How do you grip a protein surface that mixes exposed backbone, oily side chains and acidic groups? That is the problem posed by this site on the bacterial UPF0260 protein J7S20_10670. A strand edge offers hydrogen bonds, and leucine and methionine offer nonpolar surface, but the neighboring carboxylates are costly to take out of water.

Here is the target: MSDRFWEGDTRLDQLDRAQWEALCDGCGKCCLHKLEDADTGALAATNVACRLLDTEAARCRDYRHRHAHVPDCIRLTPRDAATFRWLPSTCAYRLRAEGKPLPDWHYLVCGDREAVHRAGESTRGWTVSEDEAEDLEHHMTDREL

And here is our starting minibinder, 64 residues long: QNHKPPGPRRRMDVEKVLSVLRKKVRKYGLDIDVDRKFEIAKNILGLSNFEAFLLILRDIRAAQ

In silico complex, binder last:
Amino acid sequence: MSDRFWEGDTRLDQLDRAQWEALCDGCGKCCLHKLEDADTGALAATNVACRLLDTEAARCRDYRHRHAHVPDCIRLTPRDAATFRWLPSTCAYRLRAEGKPLPDWHYLVCGDREAVHRAGESTRGWTVSEDEAEDLEHHMTDREL
Amino acid sequence: QNHKPPGPRRRMDVEKVLSVLRKKVRKYGLDIDVDRKFEIAKNILGLSNFEAFLLILRDIRAAQ
Repeated sequence: MSDRFWEGDTRLDQLDRAQWEALCDGCGKCCLHKLEDADTGALAATNVACRLLDTEAARCRDYRHRHAHVPDCIRLTPRDAATFRWLPSTCAYRLRAEGKPLPDWHYLVCGDREAVHRAGESTRGWTVSEDEAEDLEHHMTDREL
Repeated sequence: QNHKPPGPRRRMDVEKVLSVLRKKVRKYGLDIDVDRKFEIAKNILGLSNFEAFLLILRDIRAAQ
């Protein structure tokens, strides 16, 4: 396996834990709440983030113990990455599960952890914490996730 | 970090969204008939609830 585990034919289930955690681009968008459209079952995006997400840093405030605060928080697996349609279209886990390259702004590609924010692909600058939000229906967005 | 919010996904409350859109129109003094636009989107254009709401939101944004 090459030092560039985020490229080539490397499968998600071949990554060790450190490589798995390093693959995340830090966008925070998977932590945004969604509403189900009863007509289609499709998920409508909102700009409201889980209370644990620091929306400016785009990081979970207590990732290690997140299940103590949010027992139902999903622990993403390689199998889930291939099937969960609610993952952002830019999510590194989704892209690699589909055999696609990481975006140029991903820090593993460009070396700069701030590039995702400058590209407008993170929660920074447009999202609010659920602790500060009104009902989700006030917060629907047409922004592509 | 790769988690999503807990619990089952909550269903969209269609009447609440319409109320929100009507309030936005009044707040900004816009000449937009939310209920008629929703009826057209649903019954003539065949759009889903979410698609209809996005059209109306875009009309509100364009009129501001």

Every structure and binding effect here is inferred by computation, and none has been observed in an experiment. Initially, a short binder strand pairs with the target around Glu36, while binder helices meet target Asp37 and the stretch from Asp135 to Asp142. We compare each variant with the working design, the best so far.

## Variant 1: position 10

We begin with arginine 10 to leucine. This arginine, on the binder's strand, touches target Leu35, pairs backbones with Glu36 and forms a salt bridge with Glu137. The predicted interaction loses strength, so arginine stays. No reliable pose emerges, but a purely nonpolar side chain may suit these acidic surroundings poorly.

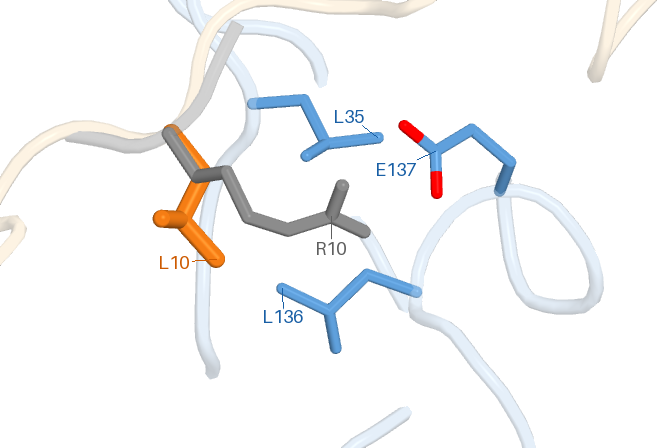
Arginine 10 to leucine, with the old side chain gray, the new one orange, and target Leu35, Leu136 and Glu137 blue. Each close-up shows one of several predicted models, with close polar atoms joined by dashes; the text goes by what most predictions agree on, which may be fewer bonds.

## Variant 2: position 8

Proline 8 to histidine alters a strand residue with no steady target contact. The binder ends up binding better in the prediction, and we keep the change. The pose shifts, and binder His8 lies against target Cys31, His33 and Cys50 while pairing backbones with Lys34. Proline has no amide hydrogen to donate, so replacing it probably lets the strand pairing extend.

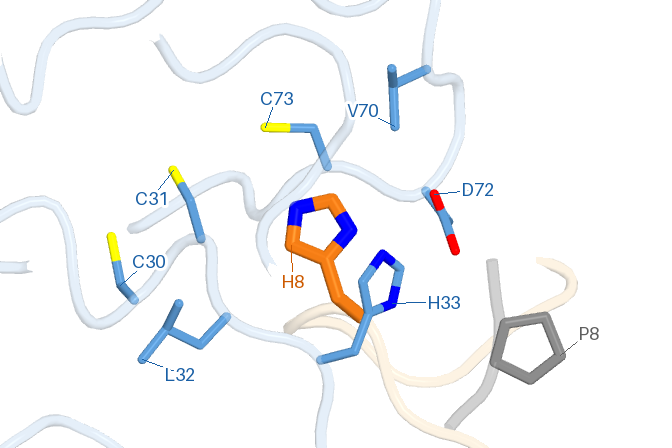
Proline 8 to histidine near target Cys31, His33 and Asp72, with the old binder laid onto the new pose.

## Variant 3: positions 8, 10 and 17

Now take histidine 8 to proline, arginine 10 to isoleucine and valine 17 to lysine. Binder His8 and Arg10 pair with the target strand, while Val17, in the first helix, touches target Glu137 and Met140. The combination is expected to lower affinity sharply, and we drop it. There is no dependable pose. Lost strand pairing could contribute, but we cannot separate the changes.

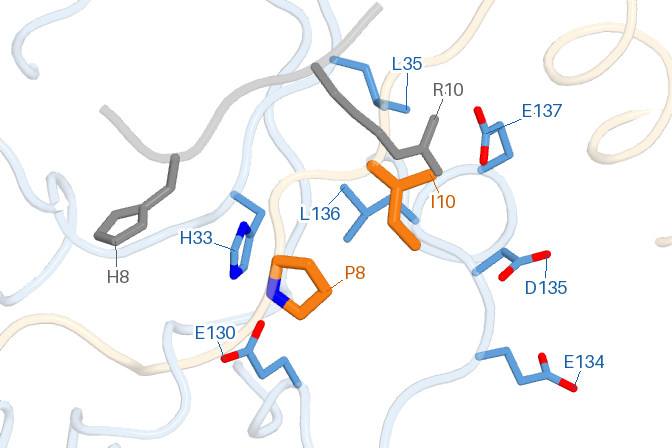
Arginine 10 to isoleucine and histidine 8 to proline, laid onto the earlier pose near target His33, Leu35 and Glu137.

## Variant 4: position 50

In the binder's third helix, Phe50 contacts target Asp37, Ala44 and Met140. Changing phenylalanine 50 to methionine strengthens modeled binding, and this becomes the working design. Methionine keeps the backbone hydrogen bond to target Asp37 and settles against Leu35, Glu36, Asp37 and Ala44. A flexible chain may fit this strand surface better than a rigid ring.

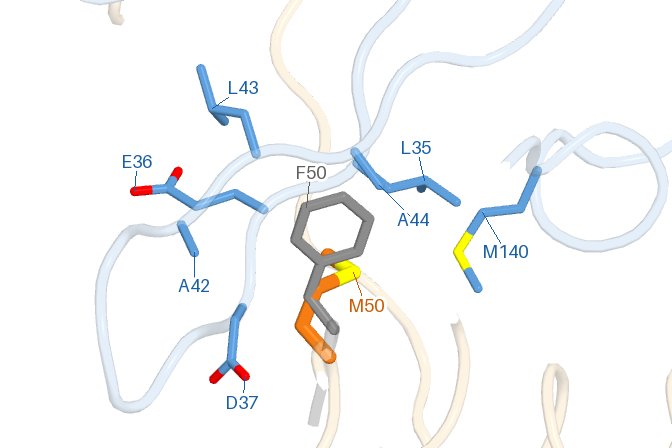
Phenylalanine 50 to methionine among target Leu35, Asp37, Ala44 and Met140.

## Variant 5: positions 8, 10 and 13

Here we have histidine 8 to proline, arginine 10 to proline and aspartate 13 to valine. The original backbones bond to target Lys34, to Lys34 and Glu36, and to Glu137, respectively. Predicted affinity worsens greatly, so none is kept. In a shifted pose, valine retains its bond, but neither proline pairs with target Lys34. That suggests a disrupted strand, without isolating a cause.

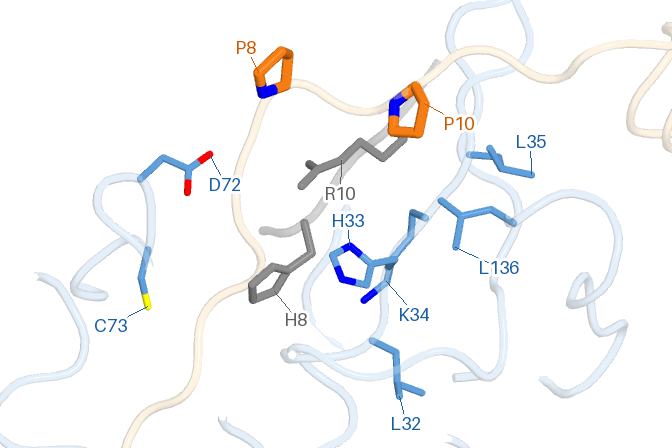
Arginine 10 to proline and histidine 8 to proline beside target Lys34, Leu35 and Asp72.

## Variant 6: positions 12, 13 and 17

Consider methionine 12 to tryptophan, aspartate 13 to asparagine and valine 17 to isoleucine. Binder Met12, just past the strand, touches target Leu35 and Asp37 and pairs with Glu36; the others contact target Glu137. When modeled, the set appears to impair binding severely, and we leave it behind. Tryptophan may be too bulky, though without a trustworthy pose that remains a guess.

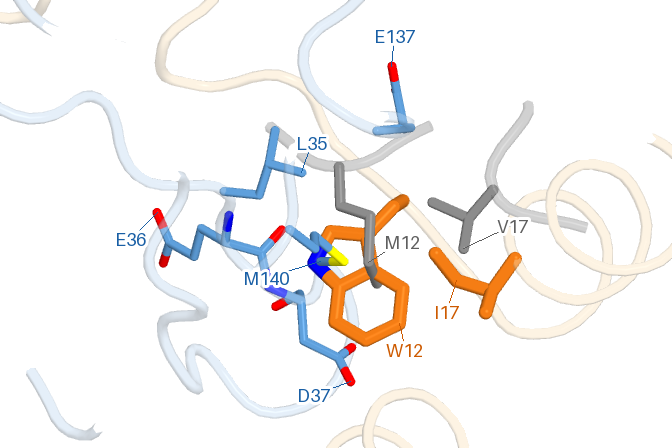
Methionine 12 to tryptophan and valine 17 to isoleucine near target Leu35, Glu137 and Met140.

## Variant 7: position 10

We turn to arginine 10 to glutamine. In the working design, this arginine pairs with target Lys34 and Glu36, touches Leu136 and forms a salt bridge with Asp72. The computed interaction keeps about the same strength, and the working design stands. Glutamine preserves everything except the salt bridge, so the charge seems dispensable.

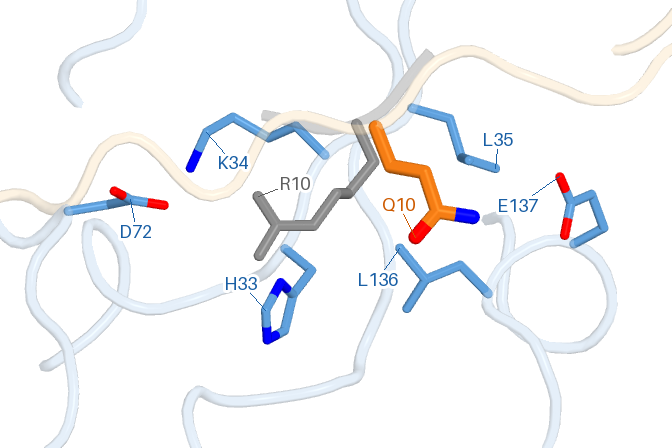
Arginine 10 to glutamine beside target Lys34, Asp72 and Leu136.

## Variant 8: positions 5, 10 and 21

This variant combines proline 5 to leucine, arginine 10 to glutamine and leucine 21 to phenylalanine. Binder Pro5, in a loop, grazes target Asp72, Arg10 pairs with the target strand, and Leu21, in the first helix, has no steady contact. The binder ends up with better predicted binding, and we carry all three forward.

Binder Leu5 only brushes target Glu36 and Asp72, Phe21 only brushes target Met140, and Gln10 keeps the pairing. Meanwhile, binder His8 gains hydrogen bonds to target Asp72. The benefit may therefore be indirect, and no single change can claim it.

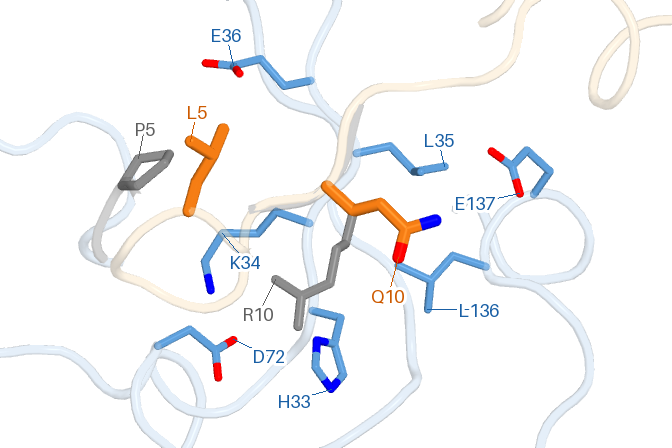
Arginine 10 to glutamine and proline 5 to leucine near target Lys34, Glu36 and Asp72.

## Variant 9: position 8

What about histidine 8 to leucine? The histidine touches target Cys31, His33, Cys50 and Cys73 and hydrogen bonds to Asp72. The change is expected to leave affinity roughly intact, and histidine stays. Leucine covers much the same patch and retains backbone pairing with target Lys34 and Asp72, suggesting that the backbone matters more than the ring.

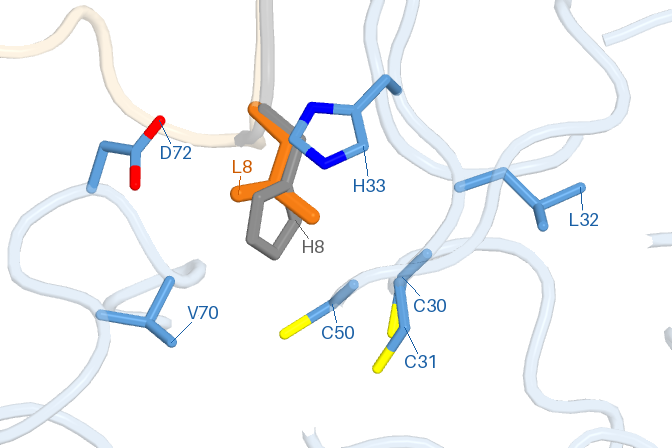
Histidine 8 to leucine among target Cys31, His33, Cys50 and Asp72.

## Variant 10: positions 6, 10 and 57

Take proline 6 to valine, glutamine 10 to leucine and leucine 57 to phenylalanine. Binder Pro6 grazes target Asp72 and Trp86, Gln10 pairs with the target strand, and helical Leu57 rests on target Met140, Thr141 and Asp142. Together they greatly weaken modeled binding and are dropped. Phenylalanine keeps the same partners, but the pose shifts, and binder positions 7 and 10 lose their bonds to target Lys34. Leucine at 10 is a plausible contributor, given variant 1.

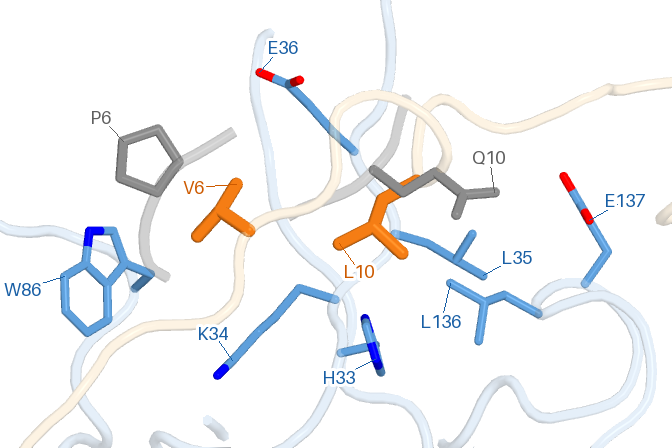
Glutamine 10 to leucine and proline 6 to valine near target Lys34, Trp86 and Leu136.

## Variant 11: position 4

Lysine 4 to phenylalanine replaces a loop residue that touches target Asp72 and sits near the like charge of Arg51. Predicted affinity worsens, so lysine stays. The ring lands on target Arg66 and Leu76 in a shifted pose, and binder Gly7 loses its bonds to target Lys34 and Asp72. The new packing may come at the expense of backbone pairing.

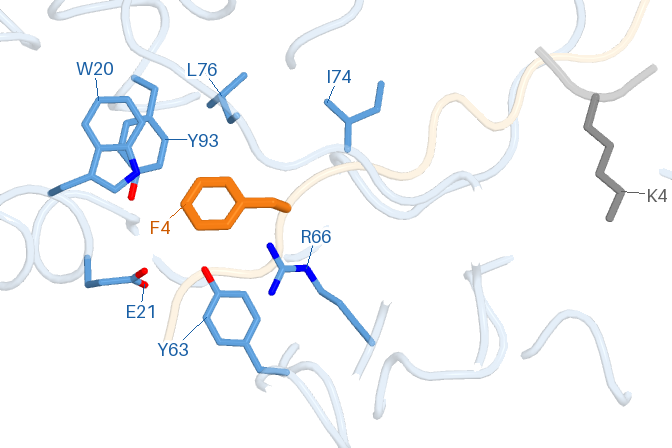
Lysine 4 to phenylalanine near target Arg66 and Leu76, with the old binder laid onto the new pose.

## Variant 12: position 12

What we model here is methionine 12 to tyrosine, where methionine lies against target Leu35 and Asp37. It appears to impair predicted binding and is not kept. Tyrosine hydrogen bonds to target Asp37 and reaches Glu137, yet its backbone pairing with Glu36 disappears, as does binder Met50's bond to target Asp37. Perhaps the ring wedges the backbones apart.

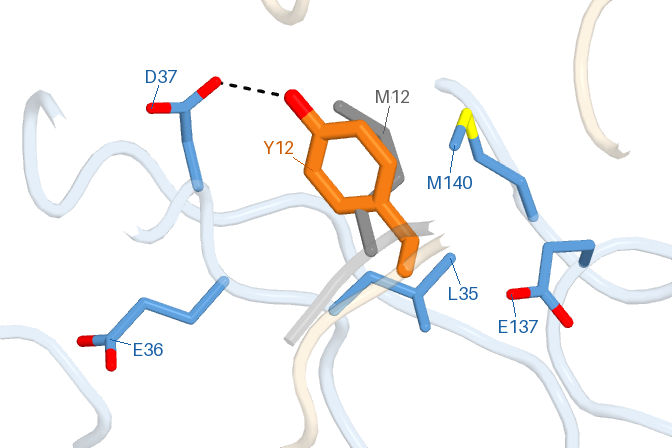
Methionine 12 to tyrosine beside target Leu35, Glu36, Asp37 and Glu137.

## Variant 13: positions 4, 10 and 54

Now combine lysine 4 to phenylalanine, glutamine 10 to leucine and, in the third helix, leucine 54 to lysine. The original residues touch target Asp72, Leu136 and Asp142, respectively. The computed interaction loses a great deal of strength, and we keep none of them. The pose shifts: phenylalanine nestles among target Cys30, Leu76, Trp86 and Leu87, leucine lacks the pairing with Lys34, and lysine scarcely reaches Asp142. Again, new packing seems unable to repay lost strand bonds.

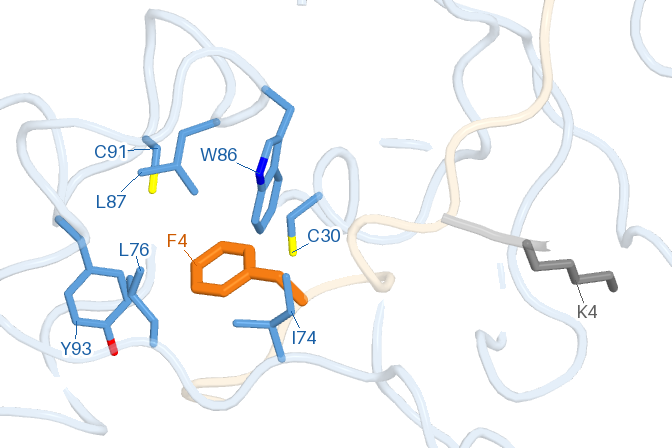
Lysine 4 to phenylalanine near target Cys30, Leu76 and Trp86, with the old binder laid onto the new pose.

## Variant 14: position 11

Arginine 11 to lysine changes a strand residue resting on target Ala38. The binder is predicted to bind about as well as before, so arginine remains. Lysine makes the same contact, which presumably either long, positive side chain can supply.

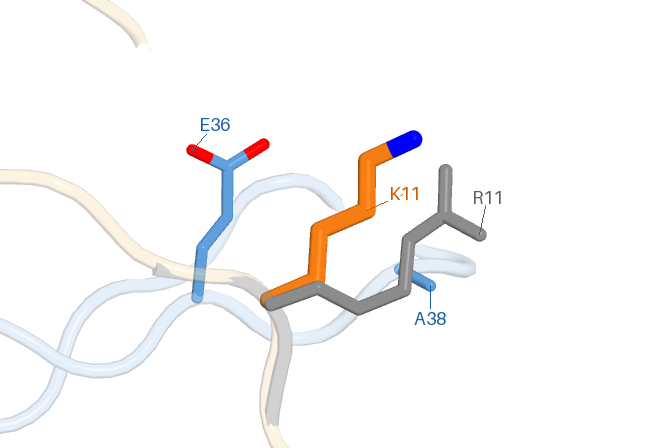
Arginine 11 to lysine beside target Glu36 and Ala38.

## Variant 15: position 61

Arginine 61 to tyrosine replaces a third-helix residue that forms a salt bridge with target Asp142. This is expected to leave affinity essentially intact, and the working design stands. Tyrosine leans against the same aspartate, so either packing compensates or the bridge contributes little.

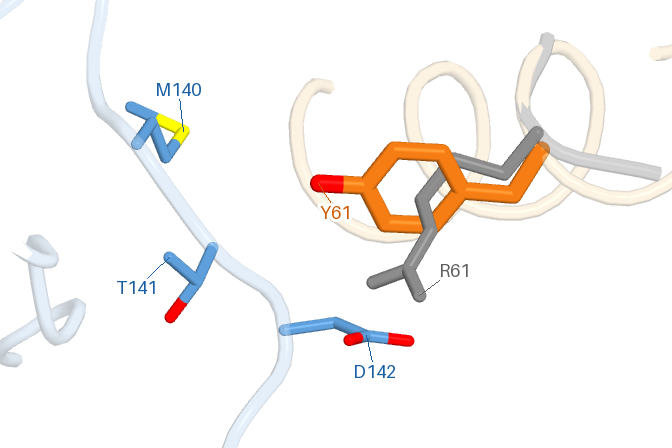
Arginine 61 to tyrosine near target Met140, Thr141 and Asp142.

## Variant 16: position 13

Binder Asp13, in a loop, bonds to target Glu137 through its backbone. Changing aspartate 13 to histidine leaves modeled binding about as it is, and aspartate stays. Histidine keeps that bond and adds packing against the glutamate. The tolerance probably reflects an interaction carried by the main chain.

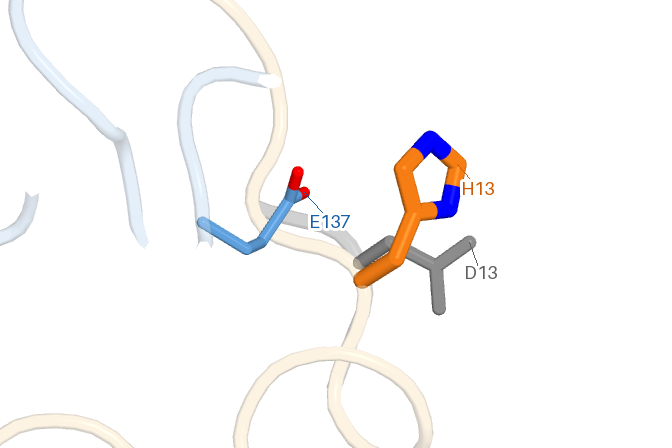
Aspartate 13 to histidine beside target Glu137.

## Variant 17: position 12

Methionine 12 to lysine changes the residue that touches target Leu35 and Asp37 and pairs with Glu36. Predicted affinity worsens sharply, and methionine stays. We have no credible pose to inspect, but burying a charge against target Leu35 could be costly despite the nearby acids.

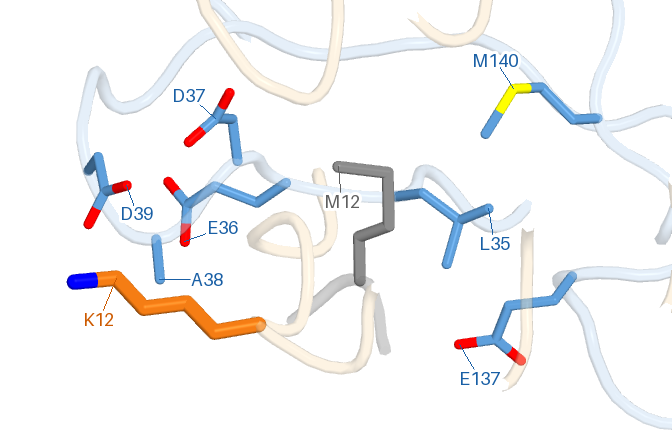
Methionine 12 to lysine, laid onto the earlier pose near target Leu35, Asp37 and Met140.

## What this target asks of a binder

The best design overall is variant 8, predicted to bind far better than the start, with a confidently modeled interface. It carries proline 5 to leucine, proline 8 to histidine, arginine 10 to glutamine, leucine 21 to phenylalanine and phenylalanine 50 to methionine.

Here is its sequence: QNHKLPGHRQRMDVEKVLSVFRKKVRKYGLDIDVDRKFEIAKNILGLSNMEAFLLILRDIRAAQ

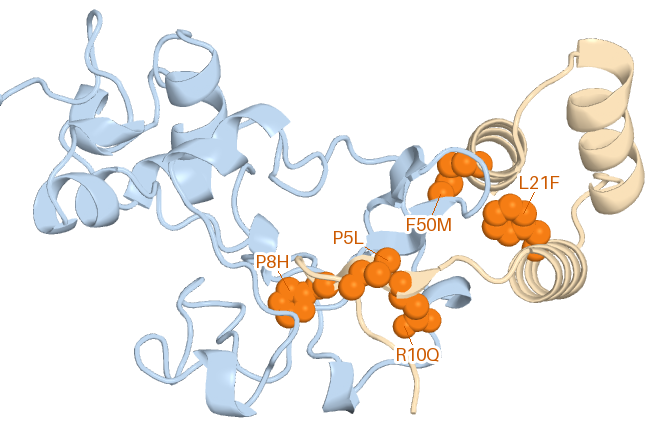
The whole final complex, with the target pale blue, the binder pale orange and side chains that differ from the start as orange spheres.

The predictions favor a binder whose positions 7, 8, 10 and 12 make backbone hydrogen bonds with target Lys34, Glu36 and Asp72. Along that stretch, they prefer histidine or leucine to proline at 8, polar arginine or glutamine to leucine at 10, and methionine to tyrosine or lysine at 12. Flexible methionine also suits binder position 50, against the target's strands.

In the best model, binder Val17, Val20, Leu54 and Leu57 cover the target from Glu137 to Asp142, though none is tested alone. Binder positions 11, 13 and 61 tolerate the replacements tried. What the predictions discourage is proline in the pairing strand, a bulky ring or positive charge at 12, and phenylalanine at 4, where extra packing comes with lost backbone bonds.